Interviewer: The target is the insertion element IS150 protein InsJ-like helix-turn-helix domain-containing protein from Cyanophyceae.

Target sequence: MSGILKIEISESEEQLRKLLKQVHEPLAKERIQVLFWIKTKQAETVNHLATLIGRHRTTGSRWLSQYRSKGLNSLLEIGKSSGRTKAIA

Starting nanobody, numbered sequentially along the chain: QVQLQESGGGLVQAGGSLRLSCAASGYTGSFNYFGWYRQAPGKEREFVAAINLGGNTSYADSVKGRFTISRDNAKNTVYLQMNSLKPEDTAVYYCAAFNRENGGEFYWGQGTQVTVSS

The two are predicted to dock like this:
Amino acid sequence: MSGILKIEISESEEQLRKLLKQVHEPLAKERIQVLFWIKTKQAETVNHLATLIGRHRTTGSRWLSQYRSKGLNSLLEIGKSSGRTKAIA
Amino acid sequence: QVQLQESGGGLVQAGGSLRLSCAASGYTGSFNYFGWYRQAPGKEREFVAAINLGGNTSYADSVKGRFTISRDNAKNTVYLQMNSLKPEDTAVYYCAAFNRENGGEFYWGQGTQVTVSS
Repeated sequence: MSGILKIEISESEEQLRKLLKQVHEPLAKERIQVLFWIKTKQAETVNHLATLIGRHRTTGSRWLSQYRSKGLNSLLEIGKSSGRTKAIA
Repeated sequence: QVQLQESGGGLVQAGGSLRLSCAASGYTGSFNYFGWYRQAPGKEREFVAAINLGGNTSYADSVKGRFTISRDNAKNTVYLQMNSLKPEDTAVYYCAAFNRENGGEFYWGQGTQVTVSS
């Protein structure tokens, strides 16, 4: 079936909203934005998500795959070179 | 501050057409995304159609082929052309917009009622 978003987002809506206010790095913010839209049901399908982010549909799918396998903090660090990860304060 | 104002709703017979408009004010840049959502009595709000700055669109399956979203960037306005209306399309229609400056949340309009009589 082509595109119903079925991923479970562990963080609460309020946690994601707080992160969106705290994170300023553009790419990391965009990736958290994707989680927020899915959590709040503002994005419902893969095609809808692609329209929201303005990128190829595989970009969102890649971010969600990374989120599912490595958790939220991995999305905050994708644009960074780091041997060790820290949570955003 | 950013405000979205919908217009164009009303009462129409099944098979008829309506065109909704949503004008954004209080922002001088371009919105990355406009979307239309709708909520019928007793139901959850649902996605209808969306358009991004690049002109890419998406539609809910229930409206595909009947509804067309478009935007006028110079006016910061999004439109929804609704053709072949059905009683099931009766709902309050909400405009939503997103830009990168608002911390990730949508701006929402107040809604406009669309009623399709059989």

All structures and binding outcomes here are computed predictions, with no measurements behind them.

The first trial changes binder Asn52 to Tyr and Phe98 to Leu. What happens?

Designer: Asn52, in CDR2, rests on target Thr51 and hydrogen-bonds to its backbone, while Phe98, in CDR3, meets target Trp37. The pair is predicted to diminish binding sharply. No reliable pose emerges, so neither substitution can be singled out.

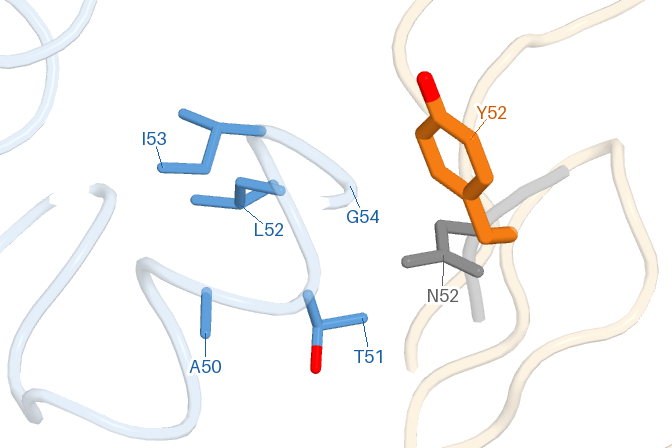
Binder Asn52 to Tyr near target Thr51 and Leu52, with the old side chain gray, the new one orange and target residues blue. Throughout, dashed lines are the polar contacts of just the one model drawn; the text goes by what most predictions agree on, which may be fewer bonds.

Interviewer: What about Glu105 to Asp and Phe106 to Met in CDR3?

Designer: Glu105 forms a salt bridge with target Arg17 and touches Phe36; Phe106 lies against target Trp37, Gln42 and Leu52. A large boost in binding is predicted, and this becomes the reference. Asp105 keeps both contacts, Met106 gives up Leu52, and binder Arg45 gains a hydrogen bond to the target's Thr40 backbone. A shorter acid and a flexible hydrophobic residue may together let the framework settle closer.

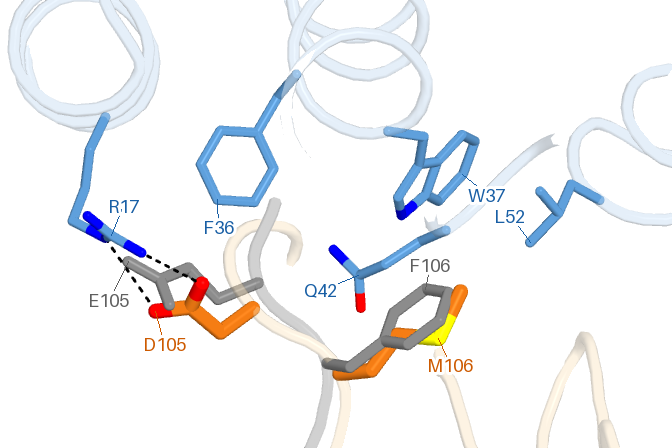
Binder Glu105 to Asp and Phe106 to Met, with target Arg17, Phe36, Trp37 and Gln42.

Interviewer: And binder Phe34 to Met with Asn56 to Ser?

Designer: Phe34, in CDR1, has no lasting target contact, and Asn56, in CDR2, only grazes target Thr51. Predicted binding diminishes. Their replacements behave likewise, so contacts don't explain it.

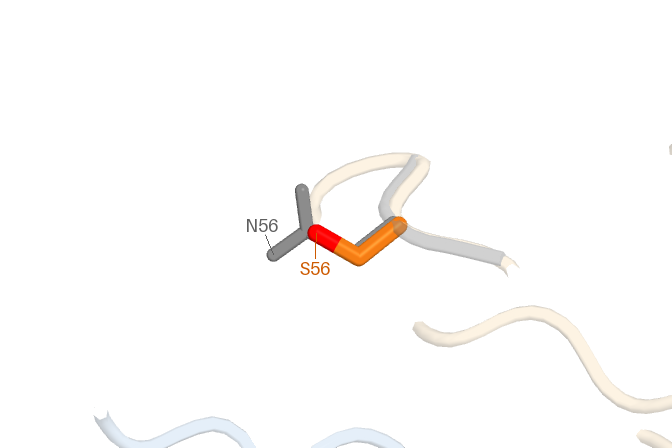
Binder Asn56 to Ser, with no target residue close enough to draw.

Interviewer: How do Ile51 to Leu and Asn52 to Tyr fare in CDR2?

Designer: Binder Ile51 brushes target Thr51, whose backbone bonds to Asn52. This trial is predicted to diminish binding greatly and yields no dependable pose. Both Tyr52 variants fare alike, suggesting that the ring fits poorly where the small amide sits.

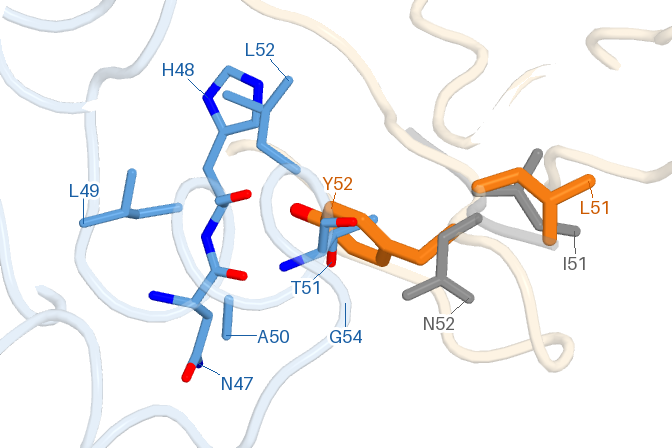
Binder Ile51 to Leu and Asn52 to Tyr, laid onto the reference pose near target Thr51.

Interviewer: What if binder Asn56 to Ser comes with Gly104 to Pro?

Designer: Asn56 skims target Thr51, and the Gly104 backbone, in CDR3, hydrogen-bonds to target Gln33. The combination is predicted to boost binding, and both substitutions enter the reference. Ser56 stays peripheral, while Pro104 keeps the bond and adds packing against target Leu20 and Phe36. Its ring plausibly covers this hydrophobic patch and stiffens the loop, though its effect isn't isolated.

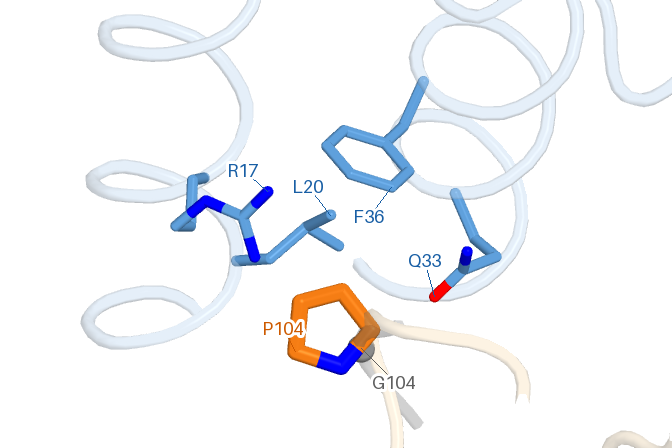
Binder Gly104 to Pro, with target Leu20, Gln33 and Phe36.

Interviewer: Then binder Pro104 to Phe and Asp105 to Gln?

Designer: Pro104 contacts target Leu20, Gln33 and Phe36, and Asp105 pairs with target Arg17. Binding is expected to diminish. Phe104 lies instead against target Glu30, Gln33 and Trp37, and neutral Gln105 finds no stable partner. Leaving the patch and losing the salt bridge could both contribute.

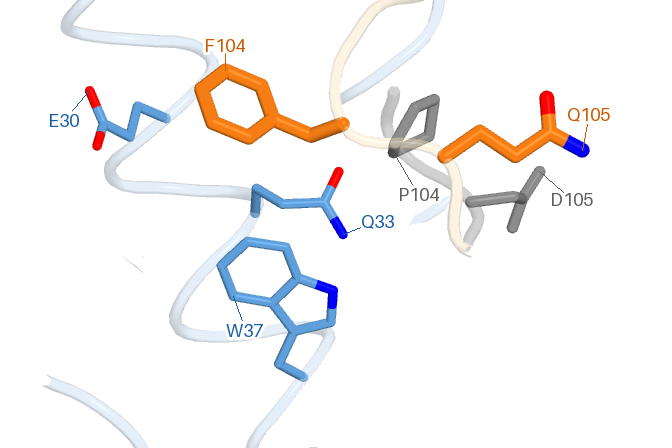
Binder Pro104 to Phe and Asp105 to Gln near target Glu30, Gln33 and Trp37, with the old binder laid onto the new pose.

Interviewer: What comes of binder Ile51 to Leu with Ser58 to Arg?

Designer: Ile51 hardly reaches the target, but Ser58, also in CDR2, touches target Asn47 and hydrogen-bonds to target Thr51. Modelled binding diminishes steeply, with no trustworthy pose. Arginine may be too long for this spot.

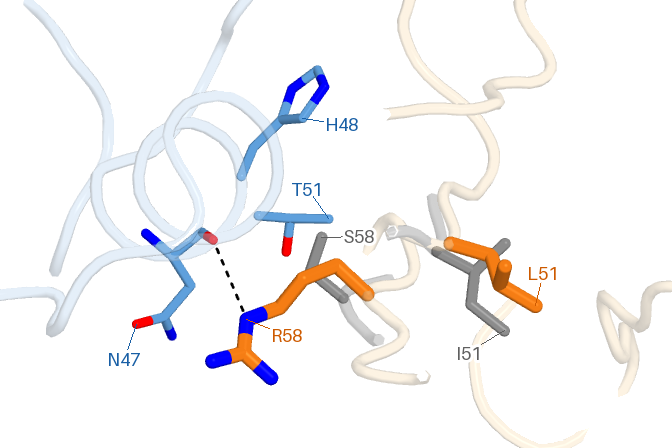
Binder Ile51 to Leu and Ser58 to Arg, with target Asn47, His48 and Thr51.

Interviewer: And binder Ser58 to Phe with Pro104 to Ala?

Designer: Ser58 bonds to target Thr51, while Pro104 covers target Leu20 and Phe36. The prediction is greatly diminished binding. Phe58 lies against target Asn47 and His48 without the hydrogen bond, and Ala104 no longer reaches Leu20. Either loss might matter.

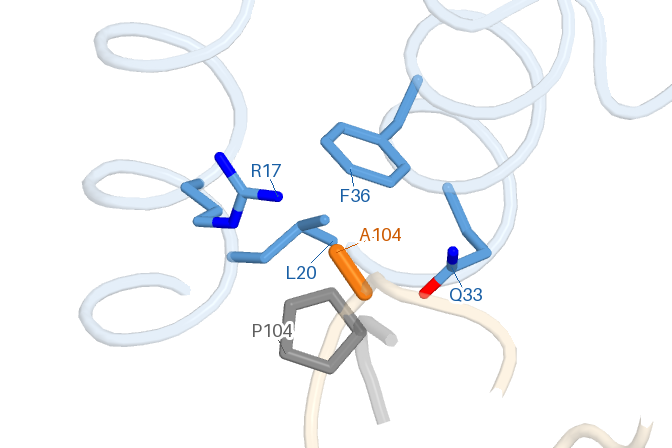
Binder Pro104 to Ala, with target Leu20, Gln33 and Phe36.

Interviewer: How about binder Ala50 to Gln and Phe98 to Lys?

Designer: Ala50, in CDR2, lightly touches target His48 and Thr51; Phe98 leans on target Gln33 and Trp37. These are predicted to diminish binding severely. The pose is uncertain, but crowding at position 50 or a charge replacing the aromatic ring could be responsible.

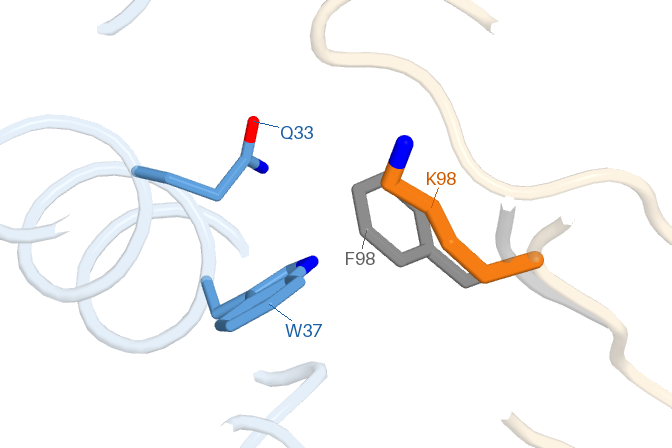
Binder Phe98 to Lys, laid onto the reference pose beside target Gln33 and Trp37.

Interviewer: What do binder Tyr33 to Phe and Arg100 to Ala do?

Designer: Tyr33, in CDR1, hydrogen-bonds to target His48 and nestles against it, Thr51 and Leu52. Arg100, in CDR3, bonds to the target's Ile53 backbone. Computed binding diminishes. Phe33 touches target Trp37 and Leu52, Ala100 holds nothing, and binder Tyr37 also loses its bond to His48. The missing polar contacts are a likely cause.

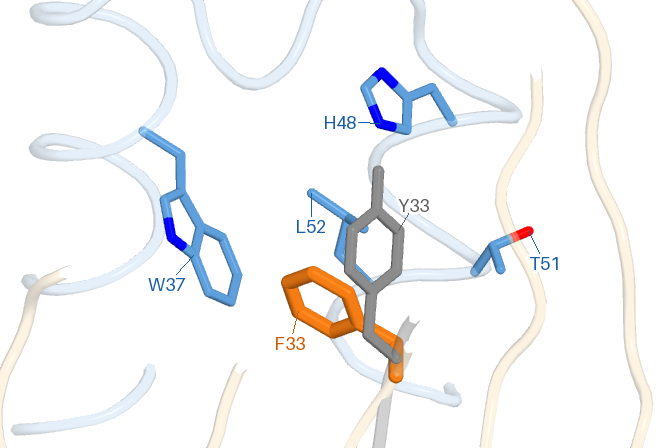
Binder Tyr33 to Phe, with target Trp37, His48, Thr51 and Leu52.

Interviewer: And Asn52 to Thr with Thr57 to Gln in CDR2?

Designer: Asn52 bonds to the backbone of target Thr51, which Thr57 merely brushes. Binding is predicted to diminish greatly, and no convincing pose appears. Threonine may not reproduce the amide's reach, though Gln57 could share responsibility.

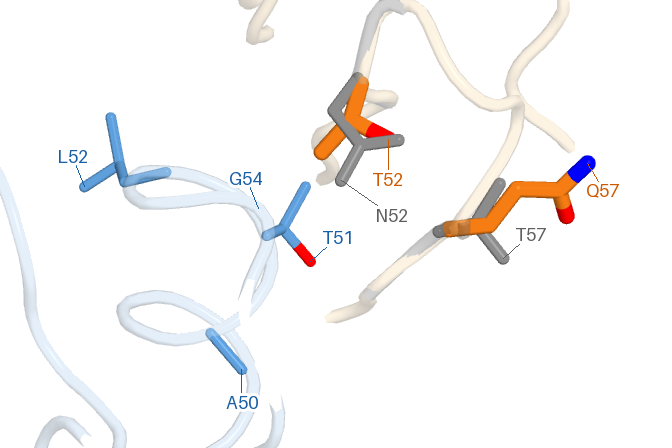
Binder Asn52 to Thr and Thr57 to Gln, laid onto the reference pose near target Thr51.

Interviewer: What about binder Ile51 to Thr and Gly103 to Leu?

Designer: Ile51 grazes target Thr51, and Gly103, in CDR3, has no steady partner. This trial is predicted to boost binding and becomes the reference. Binder Thr51 remains marginal, while Leu103 settles against target Gln33 and Trp37. Binder Phe98 trades target Gln33 for Leu52, and Arg100 loses its backbone bond. Added hydrophobic coverage may explain the gain, although the substitutions aren't separated.

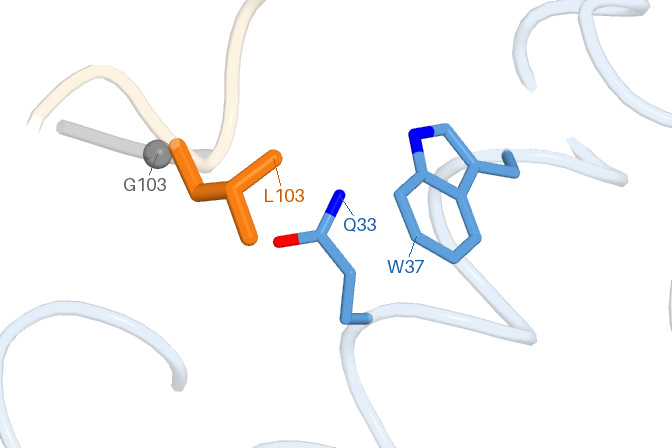
Binder Gly103 to Leu, with target Gln33 and Trp37.

Interviewer: How do binder Tyr33 to Gln and Phe98 to Tyr compare?

Designer: Tyr33 spans target His48, Thr51 and Leu52; Phe98 spans target Trp37 and Leu52. Predicted binding diminishes sharply. Gln33 still bonds to His48 but packs only against Leu52, whose backbone gains a bond from Tyr98. Binder Tyr37 loses its His48 bond, and Phe47 its packing against target Glu44. The new hydrogen bond apparently cannot offset these losses.

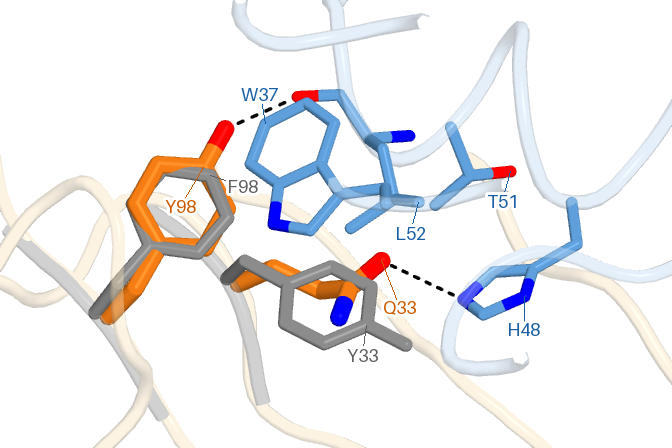
Binder Tyr33 to Gln and Phe98 to Tyr, with target Trp37, His48, Thr51 and Leu52.

Interviewer: Suppose binder Phe98 to Tyr accompanies Leu103 to Asn?

Designer: Both old residues touch target Trp37, with Phe98 also on Leu52 and Leu103 on Gln33. The pair is predicted to diminish binding. Tyr98 leaves Leu52 and bonds to Gln33, while Asn103 disengages. This surface seems to prefer nonpolar partners.

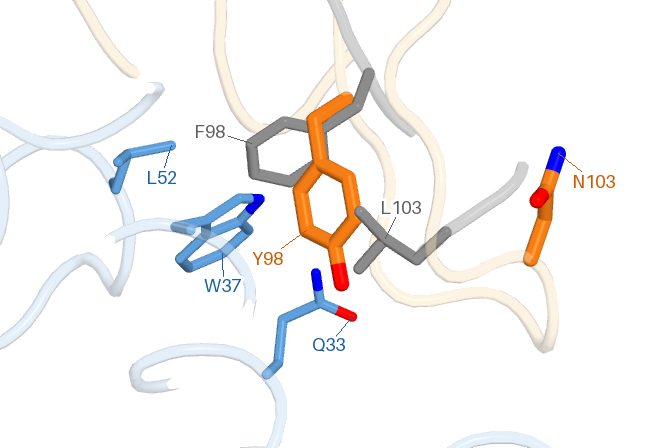
Binder Phe98 to Tyr and Leu103 to Asn, with target Gln33, Trp37 and Leu52.

Interviewer: And binder Pro104 to Gly with Asp105 to Glu?

Designer: Pro104 sits on target Leu20 and Phe36, and Asp105 pairs with target Arg17. Much diminished binding is predicted. The salt bridge and the backbone bond to target Gln33 survive, but proline's packing vanishes, and binder Phe98 and Leu103 lose some of theirs. A looser loop may be the reason.

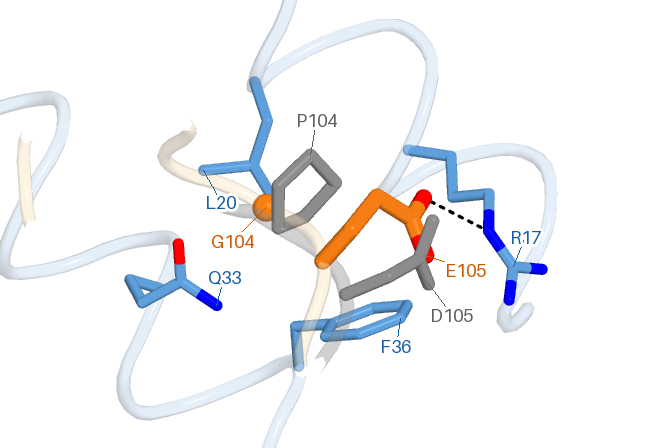
Binder Pro104 to Gly and Asp105 to Glu, with target Arg17, Leu20, Gln33 and Phe36.

Interviewer: What about binder Thr51 to Ile with Pro104 to Gly?

Designer: Binder Thr51 scarcely meets target Thr51, while Pro104 covers the same hydrophobic patch. Modelled binding diminishes. Ile51 stays marginal and Gly104 uncovers the patch, although binder Arg100 gains a salt bridge to target Glu30 and a bond to the Ile53 backbone. Both glycine trials suggest that proline's ring matters.

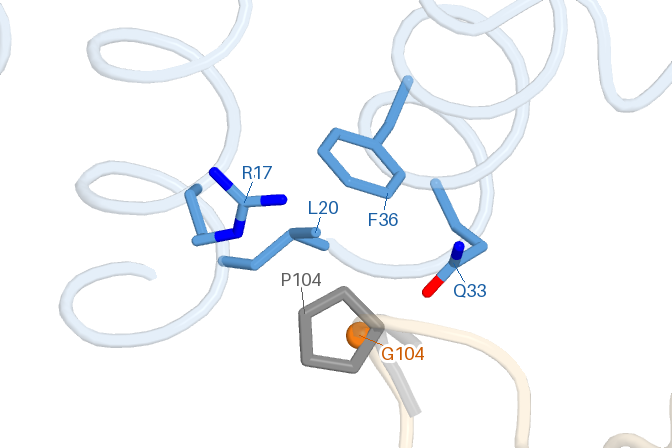
Binder Pro104 to Gly, with target Leu20, Gln33 and Phe36.

Interviewer: How do Asn32 to Gln and Tyr33 to Ser fare in CDR1?

Designer: Asn32 has no persistent contact, whereas Tyr33 engages target His48, Thr51 and Leu52. Binding is predicted to diminish. Gln32 reaches target Ile53, and Ser33 touches Leu52 and bonds to its backbone. These gains probably cannot replace tyrosine's hold on His48.

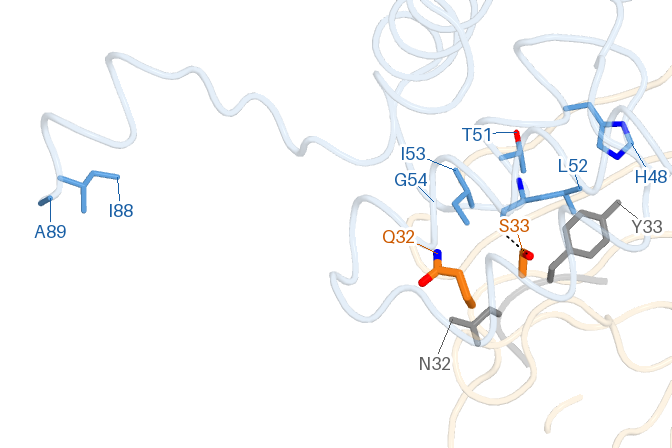
Binder Asn32 to Gln and Tyr33 to Ser, with target His48, Thr51, Leu52 and Ile53.

Interviewer: Which design is best overall?

Designer: The reference carrying Ile51 to Thr, Asn56 to Ser, Gly103 to Leu, Gly104 to Pro, Glu105 to Asp and Phe106 to Met. Together they are predicted to boost binding greatly over the start, with a confidently modelled interface.

Its sequence: QVQLQESGGGLVQAGGSLRLSCAASGYTGSFNYFGWYRQAPGKEREFVAATNLGGSTSYADSVKGRFTISRDNAKNTVYLQMNSLKPEDTAVYYCAAFNRENLPDMYWGQGTQVTVSS

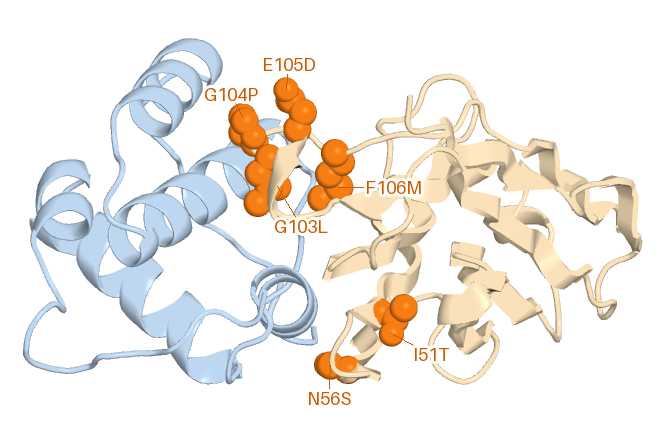
The final complex, with the target pale blue, the binder pale orange and side chains that differ from the start as orange spheres.

Interviewer: So what does this target want from a binder?

Designer: The predictions favor a nonpolar CDR3 surface: Phe98, Leu103 and Met106 around target Trp37, and Pro104 against target Leu20 and Phe36. Beside them, the short acid Asp105 pairs with target Arg17. They also favor binder Tyr33, offering both ring and hydroxyl to target His48, and small hydrogen-bonding Asn52 and Ser58 at target Thr51. Framework Tyr37, Glu44, Arg45, Phe47 and Trp108 hold the target's stretch from Thr40 to His48.

Because the substitutions come in pairs, individual preferences remain inferences. Still, the predictions argue against replacing binder Tyr33 or Asn52, adding bulk at 58, putting polar groups at 98 or 103, or giving up the proline at 104 or the charge at 105.